This site on a PepSY domain-containing protein asks a binder to cover a surface that is mostly polar and mixed in charge. A helix offers a small nonpolar patch beside an acid and a lysine, while nearby strands and loops present threonines, exposed backbone, more acids and an arginine. Burying such groups costs them their water, so they need suitable partners in return.

Target sequence: MKTLTALFTAATLAFAANAAFAKDVQPDEVVKLVNAKTIKSLDELKAAAVAKHPGATVTDSELEDEYGRYIYKVELRDAQNVEWDVDLDAKTGEVLKDARDN

Starting antibody Fv: VH: EVKLEESGGGLVQPGGSMKLSCVASRFDFSWYGMNWVRQSPEKGLEWVAQIRPAYNNYATHYAESVKGRFTISRDDSKSSVYLQMNNLRAEDTGIYYCTGPNFKNWGQGTLVTVSA VL: DIVMTQAAPSVPVTPGESVSISCRSSKSLLTSSGNTFLYWFLQRPGQSPQLLIYRLSRRHSGVPDRFSGSGSGTAFTLRISRVEAEDVGVYYCMQDFELPLTFGAGTKLELK

The two are predicted to dock like this:
């Protein structure tokens, strides 16, 4: 009896659900937060991150809800193949973290 | 949720031209570099071209096999990347994919067949 | 150009078993900053490639933890524990250390 297959299917959904509900703000909700001016525009936040590392390219970004505080996380890769993590307070645009990611 | 859709493929004779399009949705397109990658039975997966965002001066790079014949471009207002292909050869036959940053998202592909 | 070699064109596996898929690069993919720009993709029949592993060992969002990547600067392994029927397809390695980006020829995982 191969009940493991059903369990693996449920585990796959749990992984997706876990990523959706734990800390990450879903893309549709991000749009609402920006439109309501609860946070700064994502363009402003990304521009602030890029300014920390001129010549780097954004490789990923996401908005997280950390206990009622919105943190915008930007990943960048520079011309020397160094990966950078820049975290910003999404409401104020303040840079909270600017660190190498290895 | 991010979606990339390629279009513009078809049958073309050697020496002909074709322009591929890729439209992105649910994606901050203007902030990310984009690539074209092609696939054929003979050569497998092959990177073709890359275009960087405006803040990297829209820098472009090409595989040697397509330099001078292909031009990658983008229109950020339409969330679109393009591949103009000129002087097509039989070895350009394949499925053409556009891909996002870190190759996290791939379109479904559009078939280009170059045949006499 | 960096040559990516997947010596095995196919690997047979029985569901529930574990399998390893190998890839080698002609040049180290390890940067001075400690990142290794090696990627793994799965292409299921009739589908586009999908990312599994980036930067050697990091799983892409939604990829089960039974997929793991490891390696050195030039020799890399994708390990799949408890293989399922949905894991059937062709596995490609790729380097993003320098242009031109280059892929391995692929290793087909077949149920047997």
């Amino acid at each position: 009896m191969k009940t493991l297959t059903a369990l693996f299917t449920a585990a796959t959904l749990a992984f997706a659900a876990n990523a959706a509900f734990a800390k990450d703000v879903q893309p549709d909700e991000v749009v609402k937060l920006v439109n309501a001016k609860t946070i700064k525009s994502l363009d402003e936040l990304k521009a602030a991150a890029v300014a920390k590392h001129p010549g780097a390219t954004v490789t990923d970004s996401e908005l997280e809800d950390e206990y009622g505080r919105y943190i915008y996380k930007v990943e960048l890769r520079d011309a020397q193949n160094v990966e950078w993590d820049v975290d910003l307070d999404a409401k104020t645009g303040e840079v909270l973290k600017d660190a190498r990611d290895n | 949720e991010v979606k990339l859709e390629e279009s513009g493929g078809g049958l073309v004779q050697p020496g002909g031209s074709m322009k591929l399009s890729c439209v992105a949705s649910r994606f901050d397109f203007s902030w990310y570099g984009m690539n074209w990658v092609r696939q054929s039975p003979e050569k497998g997966l092959e990177w073709v071209a890359q275009i960087r965002p405006a803040y990297n001066n829209y820098a472009t790079h090409y595989a040697e096999s397509v330099k001078g014949r292909f031009t990658i471009s983008r229109d950020d207002s339409k969330s679109s990347v393009y591949l103009q292909m000129n002087n097509l050869r039989a070895e350009d036959t394949g499925i053409y994919y556009c891909t996002g940053p870190n190759f996290k998202n791939w379109g479904q592909g559009t078939l280009v067949t170059v045949s006499a | 150009d960096i040559v990516m070699t997947q010596a095995a064109p196919s690997v047979p596996v029985t569901p529930g078993e574990s399998v390893s898929i190998s890839c080698r690069s002609s040049k180290s993919l390890l940067t001075s900053s400690g990142n290794t720009f090696l990627y793994w993709f799965l292409q299921r029949p009739g589908q586009s490639p999908q990312l599994l592993i980036y930067r050697l060992s990091r799983r892409h969002s939604g990829v089960p933890d039974r997929f793991s990547g490891s390696g050195s600067g030039t020799a890399f392994t994708l390990r799949i524990s408890r293989v399922e029927a949905e894991d059937v397809g062709v596995y490609y390695c790729m380097q993003d250390f320098e242009l031109p980006l280059t892929f391995g020829a692929g290793t087909k995982l077949e149920l047997k």

All structures and effects here come from computer prediction, and none has been confirmed by experiment. Numbering runs sequentially along each chain. Binder residues are marked VH or VL, and unmarked residues belong to the target. The starting Fv is the first running best.

## Design 1

With VH Tyr32→Arg + VH Tyr55→Phe + VL Arg55→Gln, the modelled interaction gets much weaker. No reliable pose emerges, so only the old contacts offer clues. VH Tyr32 hydrogen-bonds to Ser61, VH Tyr55 to the Val58 backbone, and VL Arg55 forms salt bridges with Glu83 and Asp101. Losing any of these could matter.

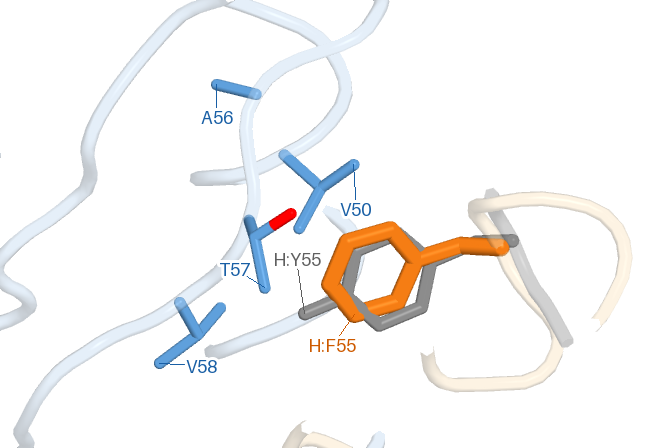
VH Tyr55→Phe, overlaid on the earlier pose near Val50, Thr57 and Val58, with the old side chain gray, the new one orange and target residues blue. Dashes in these pictures mark polar contacts in a single prediction; the text goes by what most predictions agree on, which may be fewer bonds.

## Design 2

VH Tyr55→Thr + VL Asn35→Ser + VL Phe37→His is far less likely to bind, by the model, and has no dependable pose. VH Tyr55 normally covers Val50 and Thr57, VL Phe37 lies against Arg77, Asn81 and Glu83, and VL Asn35 reaches the Asp101 backbone. Smaller replacements may leave gaps.

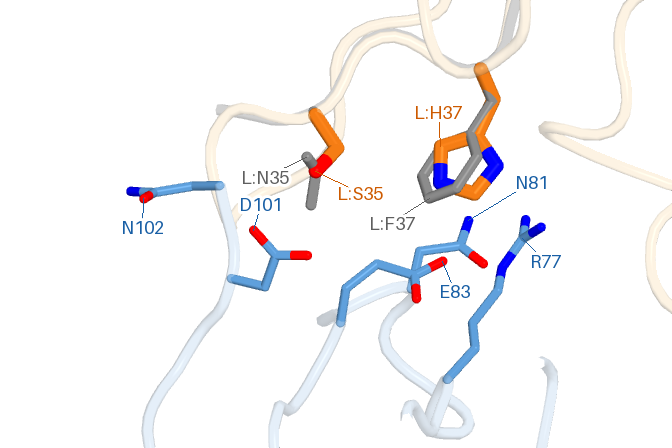
VL Phe37→His and VL Asn35→Ser, overlaid on the earlier pose near Arg77, Glu83 and Asp101.

## Design 3

VH Tyr32→Met + VL Arg58→Tyr underperforms in silico. Methionine still touches Val58 and Thr59 but gives up Asp60 and Ser61. VL Tyr58 hydrogen-bonds to Asn102 yet cannot replace the arginine's salt bridge to Asp101. The bridge from VH Asp28 to Lys46 also disappears, so lost charge pairing is a plausible cause.

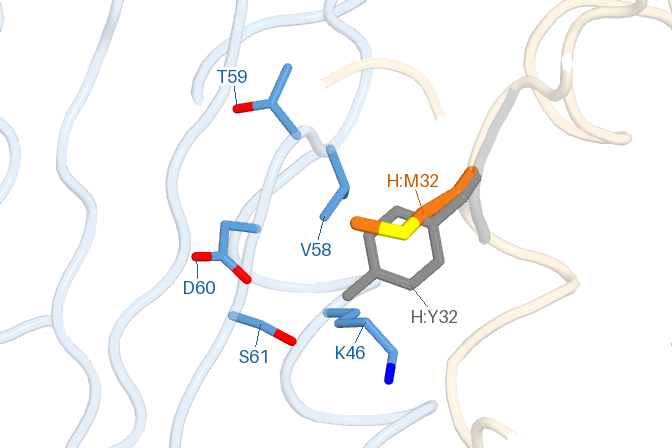
VH Tyr32→Met beside Val58, Thr59, Asp60 and Ser61.

## Design 4

VL Tyr39→Lys + VL Arg58→Lys + VL Asp96→Lys is expected to hurt badly. The model cannot settle on a pose. VL Asp96 pairs with Arg77 and VL Tyr39 grazes it, so two lysines here would probably repel that arginine.

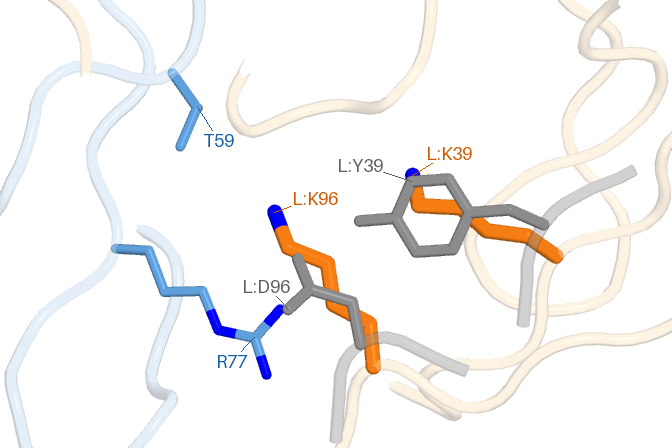
VL Asp96→Lys and VL Tyr39→Lys near Thr59 and Arg77.

## Design 5

The swaps VH Asn102→Phe + VL Asn35→Ser + VL Asp96→Leu are predicted to impair binding severely. The placement is again uncertain. Leucine cannot balance the charge of Arg77, serine may fall short of Asp101, and phenylalanine adds bulk near Thr59. Their separate effects are unknown.

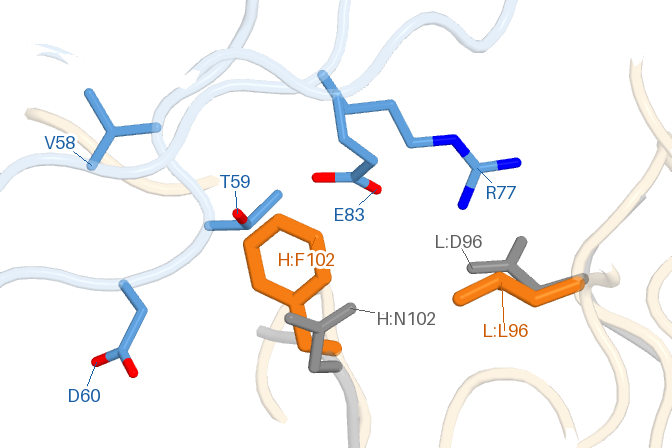
VH Asn102→Phe and VL Asp96→Leu, overlaid on the earlier pose near Thr59 and Arg77.

## Design 6

With VH Ser30→Arg + VH Tyr32→Phe + VL Ser33→Thr, the modelled interaction gets stronger, and this becomes the running best. VH Arg30 forms a salt bridge with Asp43, where serine had no steady contact. VH Phe32 loses the Ser61 bond but keeps the ring against Val58, Thr59 and Asp60. VL Thr33 touches Arg100 as well as Val82. The gains seem to outweigh VH Asp28 now sitting near the like-charged Asp43, though no single swap can claim the credit.

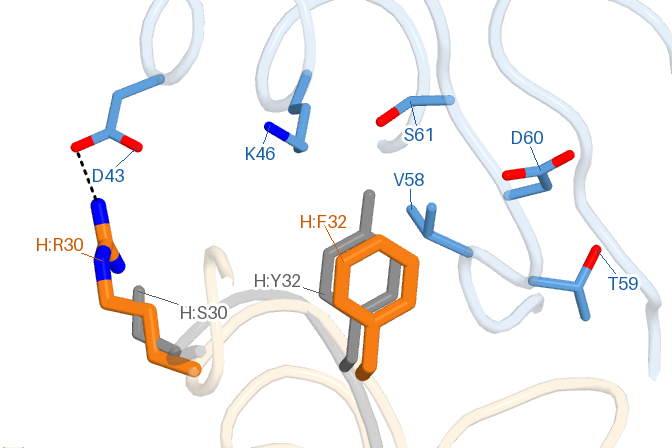
VH Tyr32→Phe and VH Ser30→Arg with Asp43, Val58, Thr59 and Asp60.

## Design 7

VH Arg30→Ala + VH Trp31→Glu + VL Arg58→Thr falls far below the running best in silico, with no trustworthy pose. The swaps remove the partners of Asp43 and one partner of Asp101. VH Trp31 hydrogen-bonds to Asp43 and covers Lys46, Ala47 and Val50, and glutamate would replace that broad ring with an acid beside an acid.

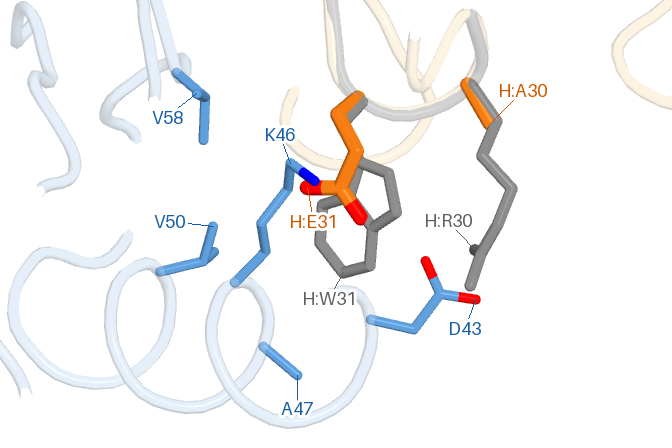
VH Trp31→Glu and VH Arg30→Ala, overlaid on the earlier pose near Asp43, Lys46 and Val50.

## Design 8

VH Pro101→Ala + VL Phe37→Tyr + VL Phe97→Tyr is expected to hurt. VL Tyr37 adds hydrogen bonds to Glu83 and the Asn81 backbone. However, VH Ala101 loses proline's contact with Thr59, VL Tyr97 loses the backbone bond to Asn81, and VL Asn35 leaves Asp101 and Asn102. The new bonds apparently do not cover these losses.

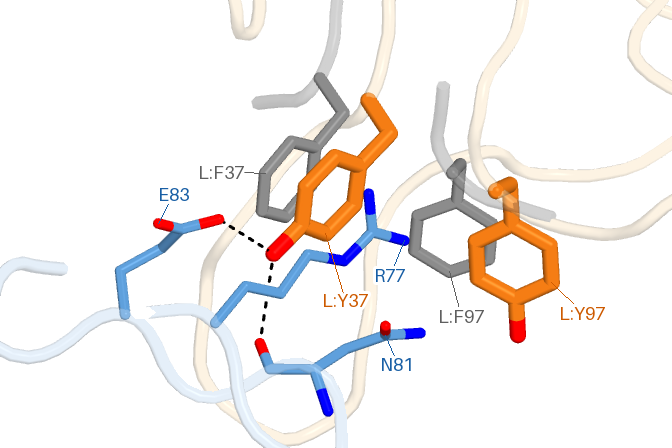
VL Phe37→Tyr and VL Phe97→Tyr beside Arg77, Asn81 and Glu83.

## Design 9

VL Phe97→Gly is predicted to improve binding and joins the running best. This position bonds to Asn81 through its backbone, which glycine still does. The pose shifts: VL Arg55 gains a bond to the Asp101 backbone, while VL Asn35 gives up Asp101 and Asn102. Removing the ring may let the chains settle more comfortably.

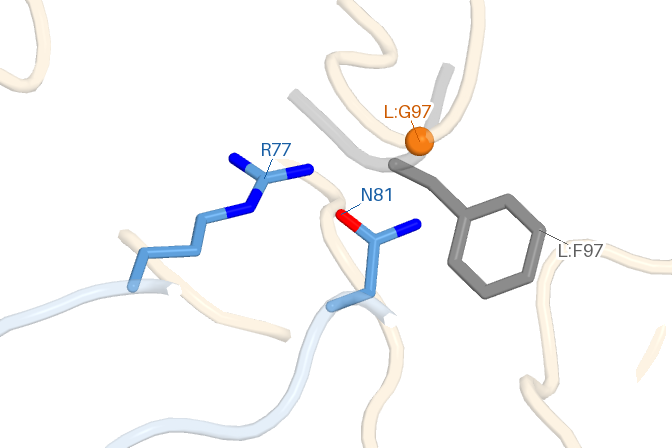
VL Phe97→Gly near Arg77 and Asn81.

## Design 10

By the model, VH Gly33→Trp + VH Tyr55→Asn + VL Phe37→Tyr is less likely to bind. VH Trp33 reaches Arg77, and VL Tyr37 again adds its two hydrogen bonds. VH Asn55 bonds to the Ala56 backbone but abandons Val50, Thr57 and Val58, and VH Asp28 loses Lys46. A looser hold on the helix may be the cost.

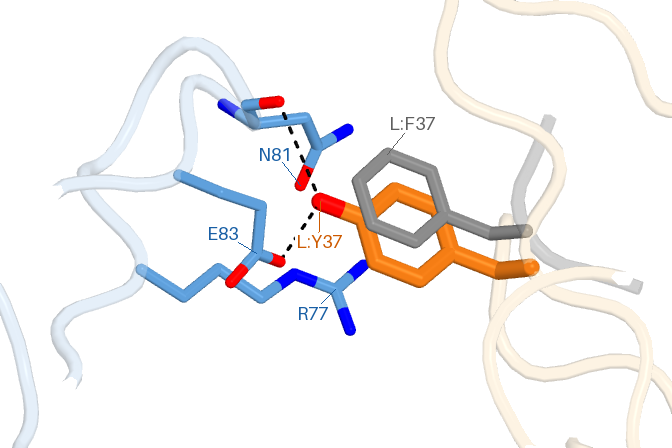
VL Phe37→Tyr with Arg77, Asn81 and Glu83.

## Design 11

VL Asn35→Lys + VL Phe37→Arg makes the modelled interaction much weaker. VL Lys35 trades a bond to the Asn81 backbone for a salt bridge with Asp101. VL Arg37 pairs with Glu83 but sits close to the positive Arg77. The pose shifts, and VL Arg55 loses its packing on Glu83 and its bond to the Asp101 backbone. A neutral ring probably suits a spot bordered by both charges better.

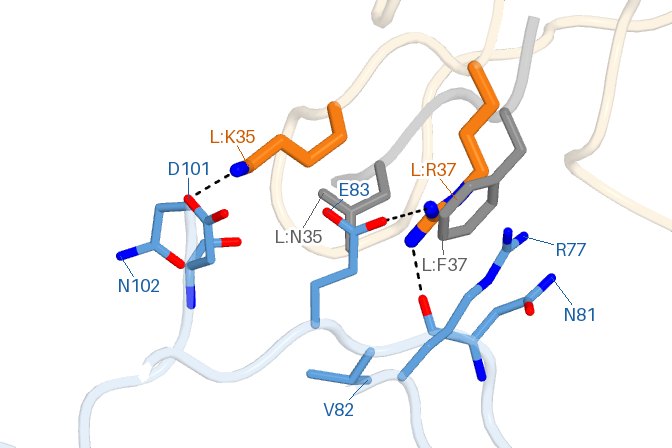
VL Phe37→Arg and VL Asn35→Lys among Arg77, Asn81, Glu83 and Asp101.

## Design 12

VH Trp31→Phe + VL Phe37→Ile underperforms heavily in silico and yields no convincing pose. Both swaps stay hydrophobic, but phenylalanine lacks tryptophan's NH donor for Asp43, and branched isoleucine offers no flat face to Arg77, Asn81 and Glu83. Hydrophobicity alone seems insufficient.

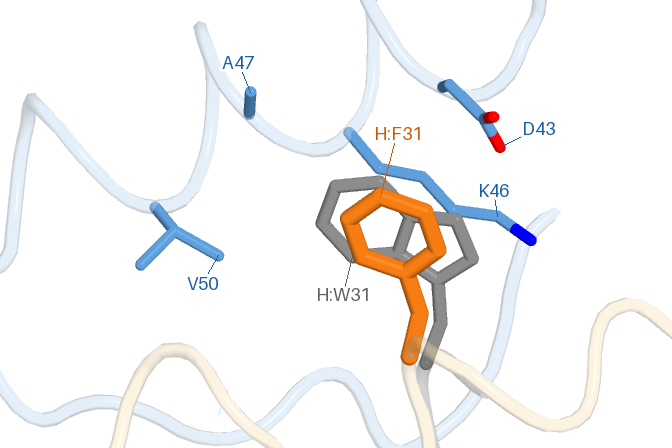
VH Trp31→Phe near Asp43, Lys46, Ala47 and Val50.

## Design 13

VH Gly33→Ala + VH Lys104→Arg is expected to help, and both swaps carry forward into the running best. Alanine, like glycine, only brushes Thr57. Arginine keeps the salt bridge to Asp60, packs against it and bonds to the Thr59 backbone, as its broad guanidinium group allows. Meanwhile VH Pro101 loses Thr59, and VL Arg58 its bond to Asn102. The contacts point toward the arginine, but it is not tested alone.

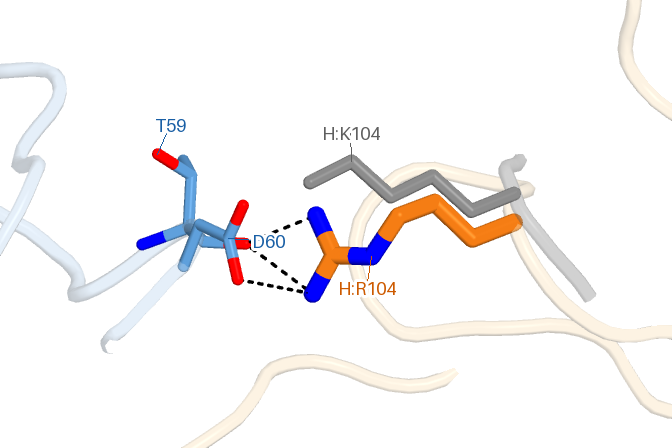
VH Lys104→Arg beside Thr59 and Asp60.

## Design 14

On its own, VH Asp28→Ile is predicted to impair binding sharply, leaving the pose uncertain. The aspartate packs against Lys46 and forms a salt bridge with it. Isoleucine cannot pair with that charge, which suggests that this bridge helps anchor the helix.

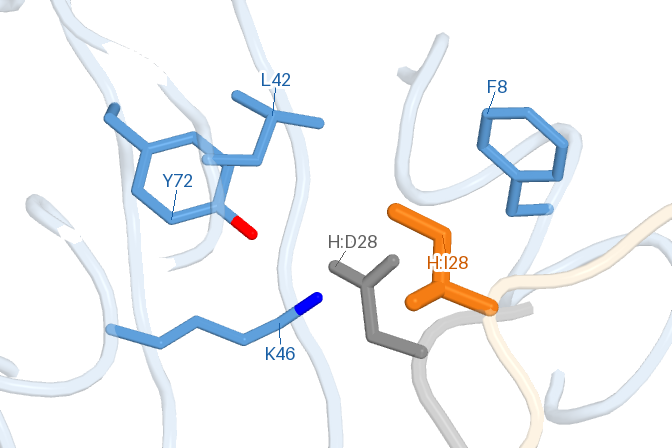
VH Asp28→Ile near Leu42 and Lys46.

## Design 15

VH Asn102→Phe, this time alone, weakens the modelled interaction. Asparagine barely reaches Thr59, whereas the ring packs against Thr57, Thr59 and Arg77. The added contacts do not explain the decline, though covering polar groups without bonding to them may carry a cost.

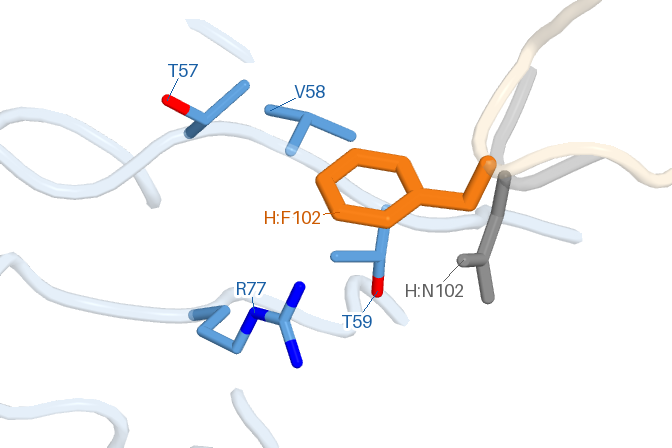
VH Asn102→Phe near Thr57, Thr59 and Arg77.

## Design 16

After VH Arg104→Pro, the Fv is much less likely to bind, by the model. Proline makes no steady contact, so the links to Asp60 and Thr59 vanish, and VL Arg58 regaining its bond to Asn102 does not compensate. This supports a need for positive charge here, although proline may also distort the loop.

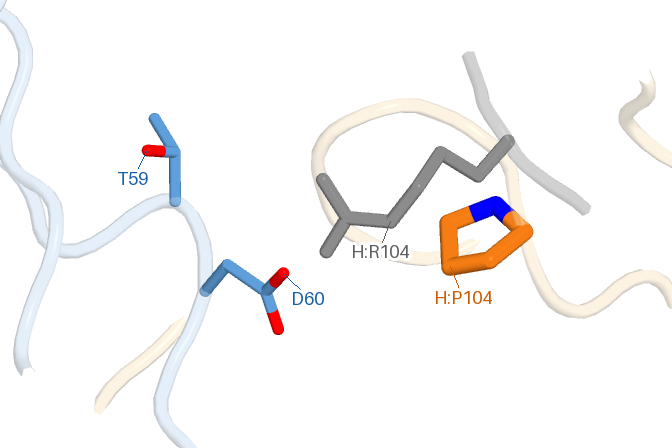
VH Arg104→Pro beside Thr59 and Asp60.

## Design 17

VH Trp31→Phe + VH Phe32→Tyr + VH Asn56→Leu is expected to hurt considerably. VH Phe31 loses Val50 and the hydrogen bond to Asp43. VH Tyr32 regains Ser61 and touches Lys46 but leaves Thr59 and Asp60. VH Leu56 rests on Gly55 and cannot make asparagine's bonds to Ala56 and Thr57. VH Arg52, VH Pro53 and VH Tyr55 also let go of Thr57, suggesting that these contacts depend on one another.

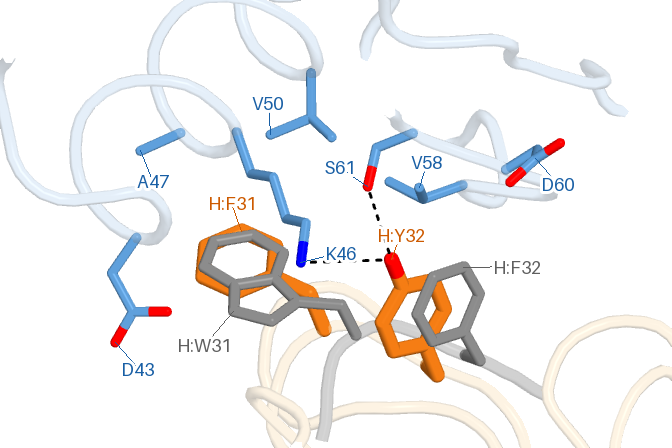
VH Trp31→Phe and VH Phe32→Tyr with Asp43, Lys46, Val50, Val58 and Ser61.

## Design 18

With VH Asn56→Tyr + VL Asp96→Gly, the modelled interaction becomes far weaker, and no firm pose is found. Tyrosine is probably too long to reproduce asparagine's bonds to Ala56 and Thr57, while glycine removes the salt bridge to Arg77. Either could be responsible.

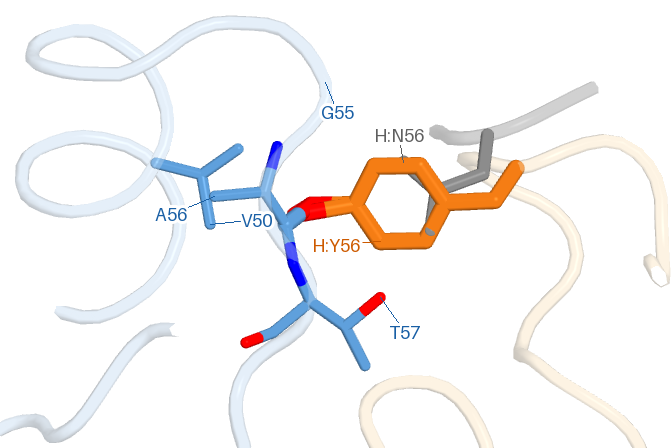
VH Asn56→Tyr near Gly55, Ala56 and Thr57.

## What the predictions favor

Design 13 is the overall best, far outperforming the start in silico with a confidently modelled interface. It carries VH Ser30→Arg + VH Tyr32→Phe + VH Gly33→Ala + VH Lys104→Arg + VL Ser33→Thr + VL Phe97→Gly.

Final Fv: VH: EVKLEESGGGLVQPGGSMKLSCVASRFDFRWFAMNWVRQSPEKGLEWVAQIRPAYNNYATHYAESVKGRFTISRDDSKSSVYLQMNNLRAEDTGIYYCTGPNFRNWGQGTLVTVSA VL: DIVMTQAAPSVPVTPGESVSISCRSSKSLLTSTGNTFLYWFLQRPGQSPQLLIYRLSRRHSGVPDRFSGSGSGTAFTLRISRVEAEDVGVYYCMQDGELPLTFGAGTKLELK

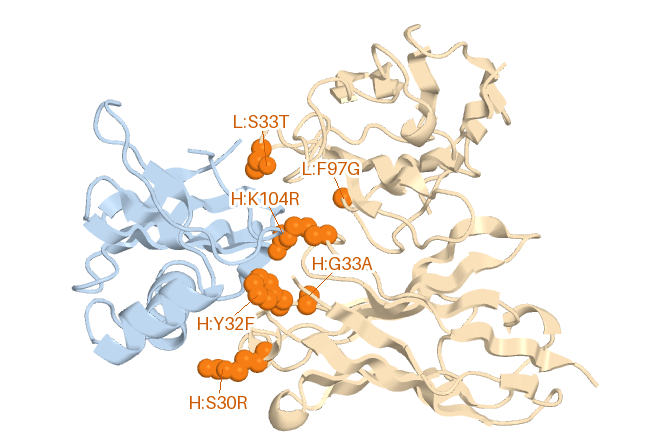
The final complex, with the target pale blue, the binder pale orange and side chains that differ from the start as orange spheres.

The predictions favor matching the target's charges locally: VH Asp28 for Lys46, VH Arg30 for Asp43, VH Arg104 for Asp60, VL Asp96 for Arg77, and VL Arg55 and VL Arg58 for the Glu83 and Asp101 patch. Single swaps support VH 28 and VH 104 most directly, while the rest rely on combined swaps and modelled contacts.

Between the charges, they favor flat rings: VH Trp31 on the helix, VH Tyr55 over Val50 and Thr57, VH Phe32 along the strand, and VL Phe37 across Arg77 and Glu83. Small polar VH Asn56 suits Ala56 and Thr57, and VL 97 does best as glycine, meeting Asn81 through its backbone.

They disfavor stripping out salt bridges, shrinking these rings, placing positive charge beside Arg77, and putting a bulky ring at VH 102. An added contact appears worthwhile only when its chemistry fits and the surrounding anchors stay in place.